Engineer: The target is a Fur family ferric uptake transcriptional regulator from Nonomuraea, possibly just one domain of it.

Target sequence: MTPSSTATALLKNVGLSPTRQRRVVVERLIGLERPVSAQALHEELQANGARLGLTTVYRTLNALAENGLAHVFEDHGETTYRLCGPNHHHHLVCQSCGTVIEGPPVPELGRWLRRLGTEHGFQAERHHFEVYGTCGTCRLAGEPGTIAPPTQ

The starting design is a 69-residue minibinder: SPPYYKNYSKELRKKAYKELIKDFEKKAKKLGSKELLEKVEESAKKVEEGEFYGAEKVFDILDERLGLN

Folding the sequences together gives this model.
Amino acid sequence: MTPSSTATALLKNVGLSPTRQRRVVVERLIGLERPVSAQALHEELQANGARLGLTTVYRTLNALAENGLAHVFEDHGETTYRLCGPNHHHHLVCQSCGTVIEGPPVPELGRWLRRLGTEHGFQAERHHFEVYGTCGTCRLAGEPGTIAPPTQ
Amino acid sequence: SPPYYKNYSKELRKKAYKELIKDFEKKAKKLGSKELLEKVEESAKKVEEGEFYGAEKVFDILDERLGLN
């Protein structure tokens, strides 16, 4: 699925018309792995030539969060957002093509993390992790020993 | 996390709109515009009252006047 078709589906799920401006917001979120504030996202989109209002960004993010399609975090008192997919626990993420492989929960790790938190007086409520690498398809296309490191 | 469930949706939206209002206020102050600051105050009152549709109309005006569209 393309980021544009995924963004359209997400917007329809929260009852928003998939306007170009709203799709641009969601498409950028699809490409982000870390939570982002509405202000930072708006600034990035404007720097890349998108013309959209700050209110459009807030409305889109809030609709996603209110419908459980984005997780909301607090970072130094600021609200930040990250898209969540269904049954999201652990991911293998291809850094070349962006393919995401979802892994099942690991109960033993969760138990260990909760115990660790308790030992330090920390209330551990949830966890997830992502493994970044290269999927099999991209490894085959990029033949070992022939791919130069990016100069960038 | 439980704080992100739907039964917090009005509080989540109110918090997010208060952050938007602070950003508009900062921009209006930088311009030195009393008119824009009055609009910011109008939107803040609507958000506090839970009048989110009305607040969003004021936000659209602020976006336009601050050149954010």

How does it sit?

Analyst: Every structure and binding outcome here is computed, and none is measured. The binder's first and third helices do most of the touching. In the first, L20 rests on the target's L54, T55 and Y58, K15 and E19 hydrogen-bond to target T79, and R13 pairs with target E66. In the third, D63 hydrogen-bonds to target L54 and T55, while E56 and D60 form salt bridges with target R59. Near the binder's end, L68 lies against target H42.

Engineer: Is L to W at position 20 a neutral change as far as binding goes?

Analyst: No, it's predicted to be very detrimental. The binder's leucine fits against target L54, T55 and Y58, and with tryptophan there is no credible docked arrangement. Both are hydrophobic, so the likely problem is that the large, rigid indole doesn't fit the space.

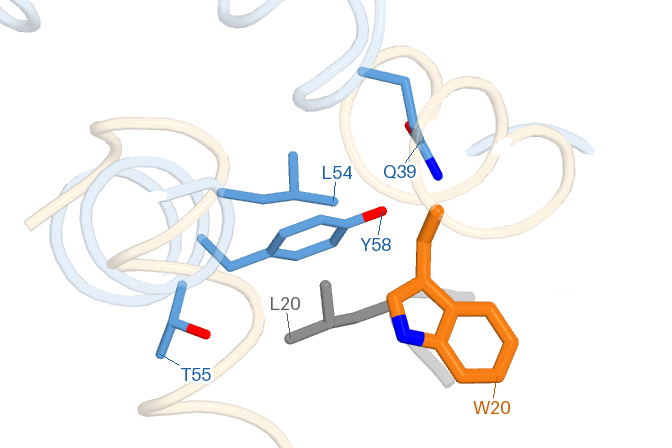
L to W at position 20, overlaid on the parent's pose near target L54, T55 and Y58, with the old side chain gray, the new one orange and the target's residues blue. Each close-up shows one of several predicted models, with close polar atoms joined by dashes; only those that persist from model to model count as bonds in the text.

Engineer: Is the variant with L to D at position 20 and L to Y at position 68 worth pursuing?

Analyst: No, it's predicted to bind far worse, with no dependable placement. Aspartate would put a charge into the largely nonpolar patch that L20 covers, a plausible cause. But tyrosine also replaces the leucine against target H42, and the two effects can't be separated.

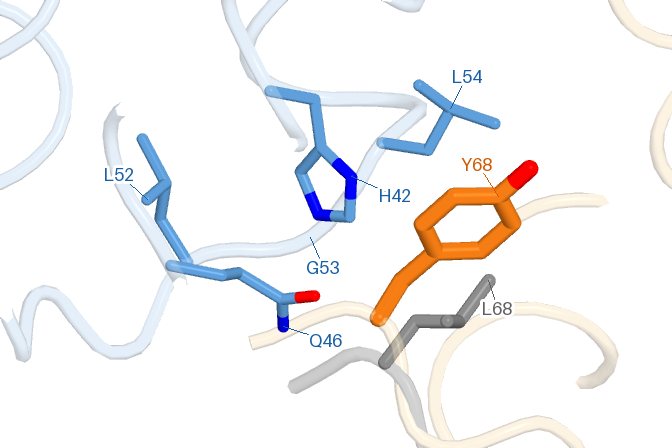
L to Y at position 68, overlaid on the parent's pose near target H42, Q46 and L54.

Engineer: I'm tempted to drop Y to W at position 17. Would that mean missing a better binder?

Analyst: No, drop it; predicted binding falls sharply. This first-helix tyrosine only grazes target Y58, R59 and N62, yet the tryptophan variant finds no clear way to dock. Such light contact explains little, though the wider ring may crowd the interface.

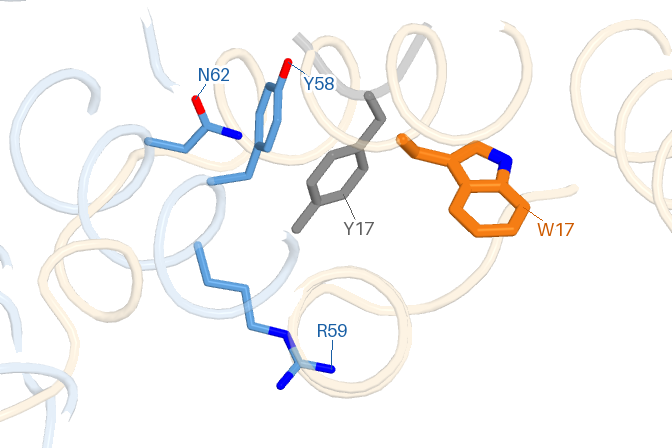
Y to W at position 17, overlaid on the parent's pose beside target Y58, R59 and N62.

Engineer: Does P to L at position 3 leave binding unchanged?

Analyst: No, it's predicted to help, and this becomes the parent sequence. Neither residue keeps a regular contact with the target from this spot in the opening loop, but the binder settles differently. Removing proline frees the backbone and restores an amide hydrogen, which may matter, though the contacts don't establish a reason.

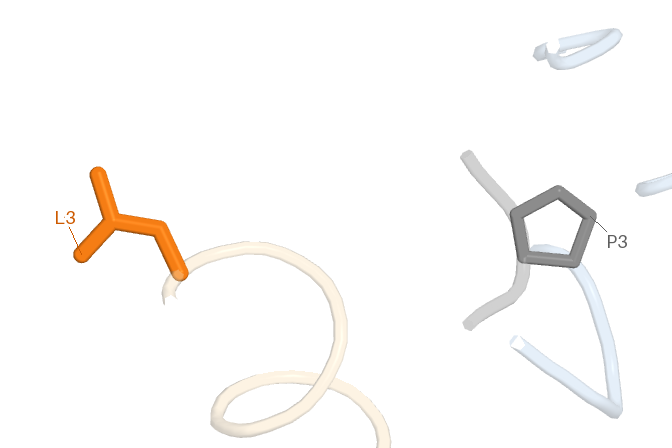
P to L at position 3, with the old binder overlaid on the new pose and no target residue near enough to draw.

Engineer: Is Y to S at position 5 together with Y to F at position 8 worth pursuing?

Analyst: No, binding is expected to be much weaker, and the complex becomes uncertain. One change removes a ring and the other a hydroxyl. Neither loop tyrosine holds the target consistently in the parent, so the contacts don't say why, or which change matters.

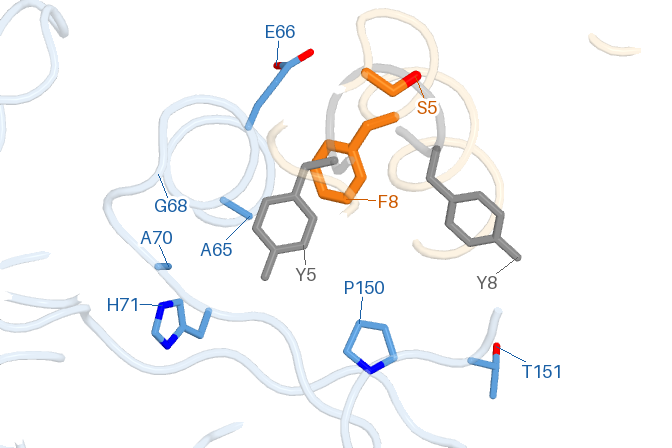
Y to S at position 5 and Y to F at position 8, with target A65, E66, A70 and H71.

Engineer: Would dropping Y to M at position 8 cost us a better binder?

Analyst: No, it's predicted to bind far worse, without a reliable pose. With no persistent contact to lose, the cause is unclear. Both variants that replace Y8 lack its hydroxyl, which is suggestive but not proof.

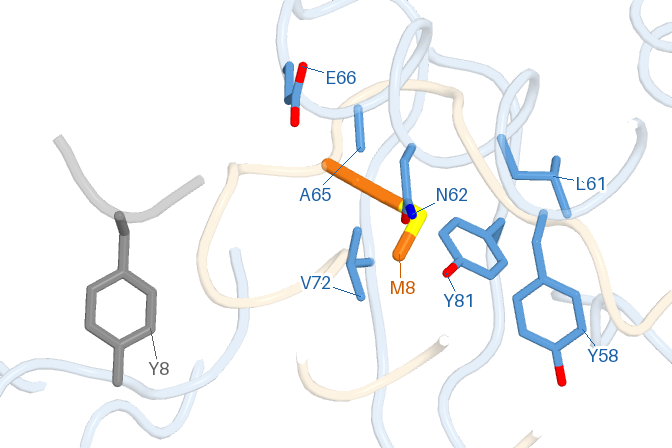
Y to M at position 8, overlaid on the parent's pose near target N62, A65, E66 and V72.

Engineer: Is K to P at position 15 neutral?

Analyst: No, it's predicted to be strongly detrimental, leaving no convincing complex. The binder's lysine leans on target E74 and hydrogen-bonds to T79 and the backbone of G77. Proline can't reproduce those bonds and probably disrupts the first helix as well.

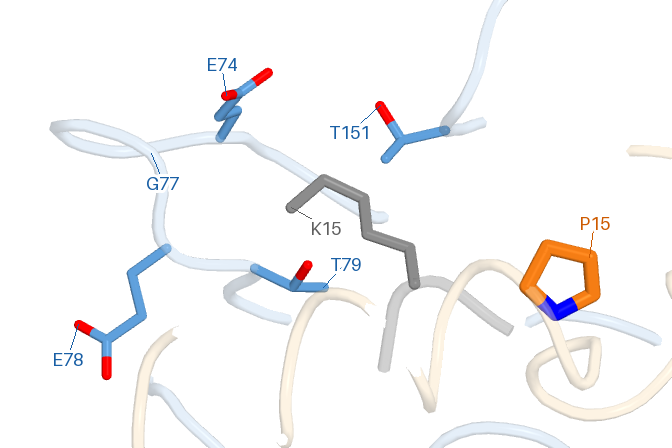
K to P at position 15, overlaid on the parent's pose near target E74, G77 and T79.

Engineer: Is E to Q at position 11 worth pursuing for binding?

Analyst: No, it's predicted to bind worse. The binder repositions, although neither side chain has a lasting hold on the target. Losing the negative charge might affect the first helix itself, but the contacts offer no explanation.

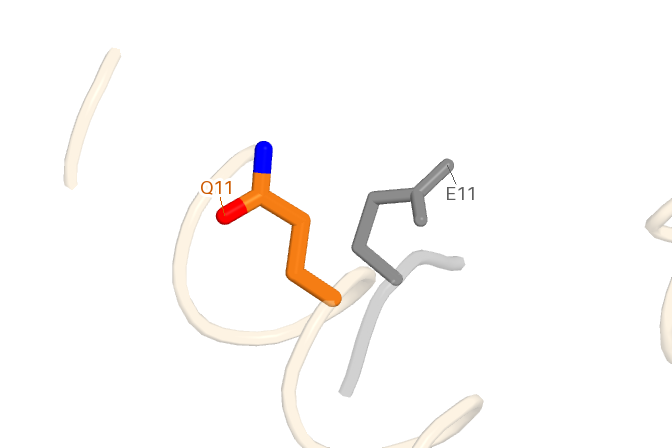
E to Q at position 11, with no target residue close enough to show.

Engineer: Suppose I drop D to E at position 63. Am I missing a better binder?

Analyst: No, predicted binding declines steeply, and no trustworthy pose remains. The binder's aspartate nestles against target G53, L54 and T55, hydrogen-bonding to the backbone of the last two and to the T55 side chain. That resembles a carboxylate capping the start of a helix. Glutamate keeps the charge, but its extra carbon probably spoils the geometry.

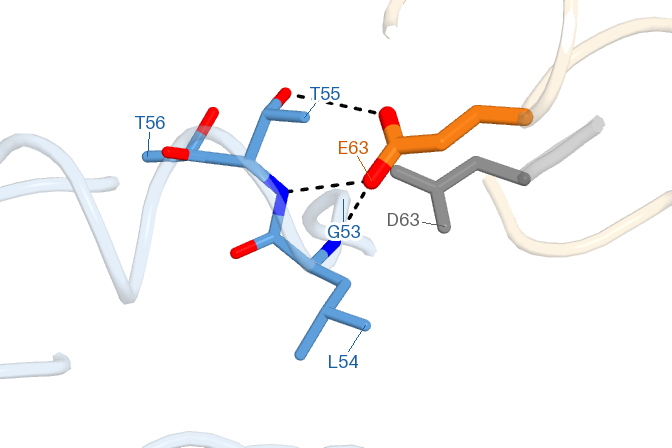
D to E at position 63, beside target G53, L54, T55 and T56.

Engineer: Is E to D at position 19 plus D to G at position 63 a neutral combination?

Analyst: No, it's predicted to be detrimental. Glycine gives up all of D63's contacts. D19 keeps the hydrogen bond to the target's T79 backbone, but loses the one to its side chain and the packing against E78 and T79. The binder moves, and its L68 trades a backbone bond to target H42 for one to L54. This variant alone can't apportion the loss.

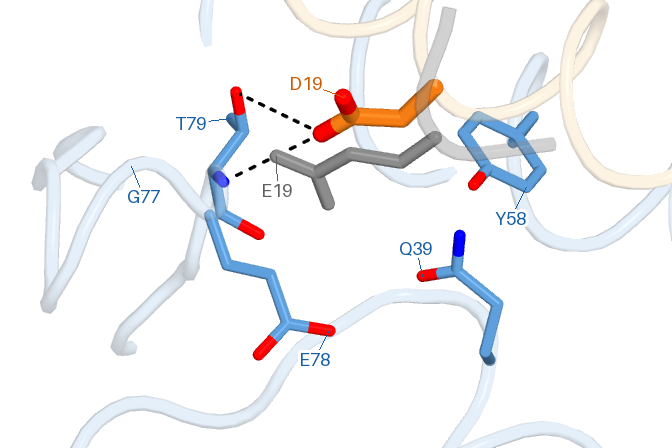
E to D at position 19, with target Y58, E78 and T79.

Engineer: Does L to E at position 12 merit pursuing?

Analyst: No, it's expected to bind far worse, with no well-defined docking. This first-helix leucine sits against target V72. A carboxylate there would presumably give up water and get nothing back from the nonpolar valine.

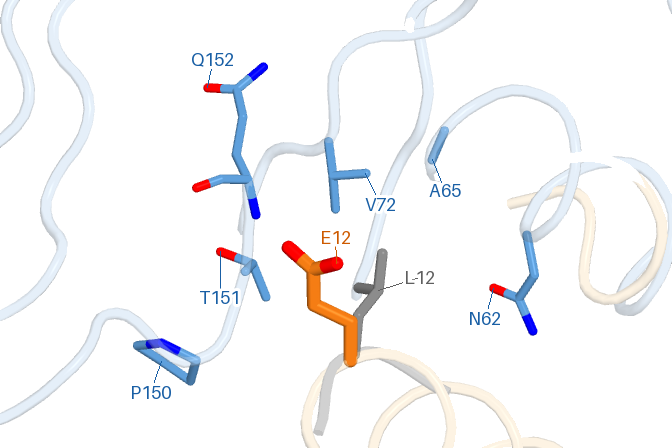
L to E at position 12, overlaid on the parent's pose near target N62, A65 and V72.

Engineer: If I drop E to D at position 19 on its own, do I miss a better binder?

Analyst: No, it's predicted to bind about the same, so the parent sequence keeps E19. The shorter acid retains the hydrogen bonds to target T79 and packs against Y58 instead of E78 and T79. The binder's D23 also gains a hydrogen bond to Y58. That points to the glycine at 63 as the likely liability in the earlier pair.

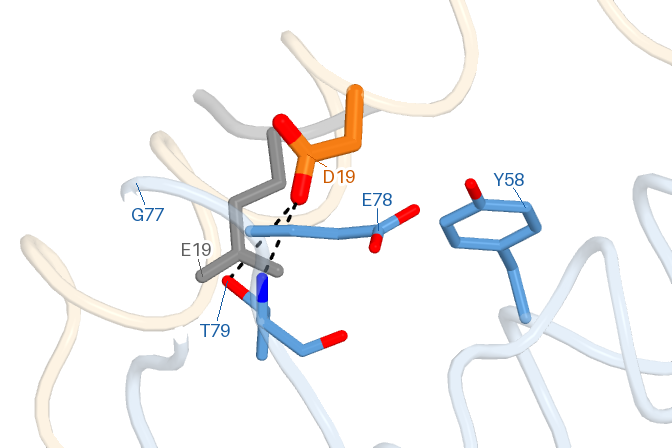
E to D at position 19, shown with target Y58, G77, E78 and T79.

Engineer: Is Y to L at position 5 neutral for binding?

Analyst: No, it's predicted to do a great deal of harm, and the binder's placement becomes unreliable. Y5 has no regular target partner in the parent, so again the contacts are silent. Hydrophobicity alone apparently can't stand in for this tyrosine.

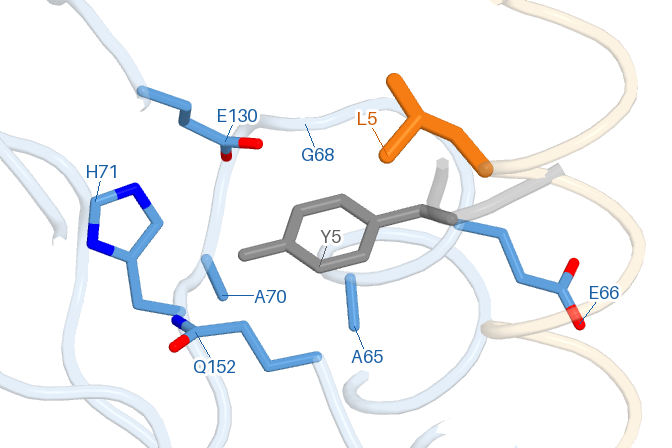
Y to L at position 5, overlaid on the parent's pose near target A70, H71 and E130.

Engineer: Is the variant with D to E at position 23 and L to F at position 68 worth pursuing?

Analyst: Yes, it's predicted to bind better, and both changes join the parent sequence. D23 only touches target Q39, whereas the longer E23 hydrogen-bonds to it and also reaches L54. F68 keeps leucine's packing against target H42 and L54 and its backbone bonds to H42 and Q46. Extra reach or a broader ring could help, but neither change is tested alone.

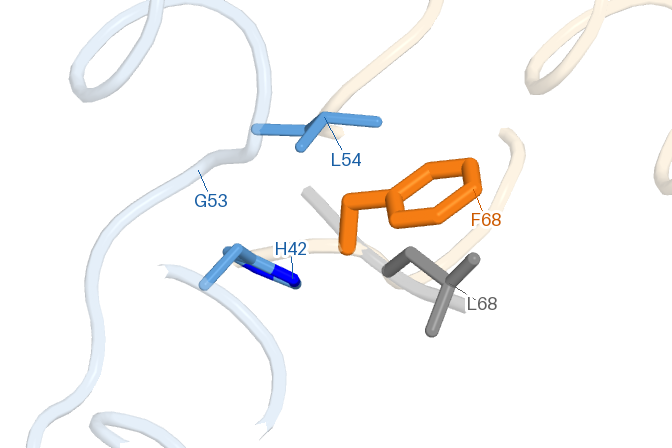
L to F at position 68, beside target H42, G53 and L54.

Engineer: I'm tempted to drop A to Y at position 16. Would I lose a better binder?

Analyst: No, drop it; it's predicted to bind far worse. The alanine lies against target Y58. Tyrosine adds contact with N62, but the binder is displaced. Its K15 gains a salt bridge to target E74 while losing the bond to T79, and its E56 stops packing against R59. The bulk probably props the first helix out of place.

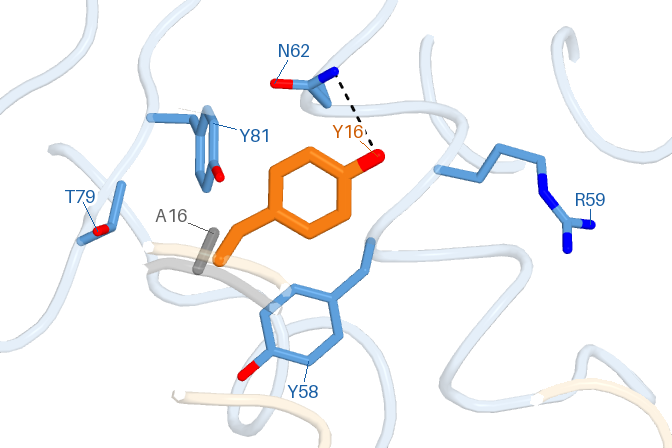
A to Y at position 16, with target Y58, R59, N62 and Y81.

Engineer: Is F to M at position 59 a neutral change?

Analyst: No, it's predicted to be beneficial, and it is carried forward. Both residues rest against target T55 from the third helix and hydrogen-bond to it through their backbone. Flexible methionine may fit more comfortably, but the unchanged contacts leave that a guess.

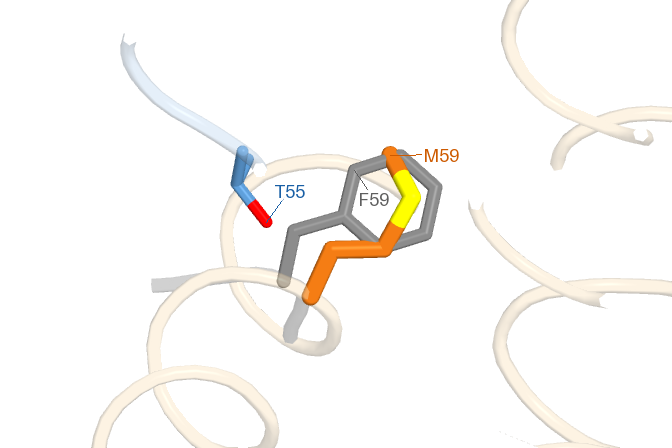
F to M at position 59, next to target T55.

Engineer: Which design comes out best overall?

Analyst: The one carrying L3, E23, M59 and F68, which is predicted to bind far better than the start, with a confidently modelled interface.

Final sequence: SPLYYKNYSKELRKKAYKELIKEFEKKAKKLGSKELLEKVEESAKKVEEGEFYGAEKVMDILDERLGFN

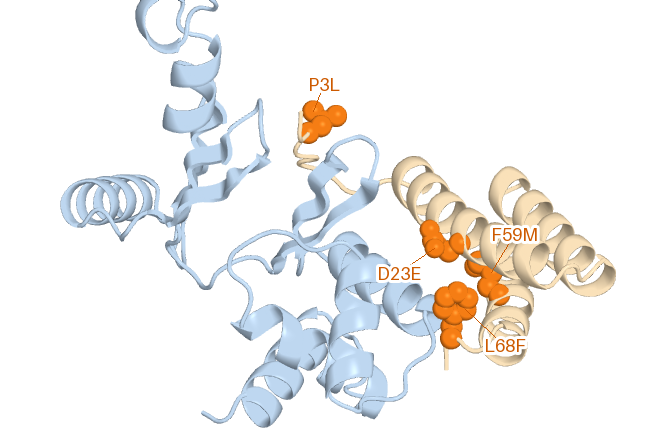
The whole final complex, with the target pale blue, the binder pale orange and the side chains that differ from the start as orange spheres.

Engineer: So what does this target want from a binder?

Analyst: The predictions favor a close fit around target L54, T55 and Y58, with leucine at binder position 20, a small residue at 16, methionine over phenylalanine at 59, and aspartate at 63 for its hydrogen bonds. Target T79 suits lysine at 15 and either acid at 19. E23 and F68 are favored as a pair, facing target Q39 and H42. The binder's R13 and D60, never varied, supply opposite charges to target E66 and R59.

The opening loop also engages in the final model. L3 and Y5 make backbone-to-backbone bonds with target E74 and V72, Y4 and K6 bind E130, and Y8 hydrogen-bonds to N62. That may be why the predictions favor leucine over proline at 3 and tyrosines at 5 and 8.

They disfavor extra bulk at 16, 17 and 20, an acid at 12 and probably at 20, proline at 15, glutamine for the glutamate at 11, and lengthening or removing the side chain at 63.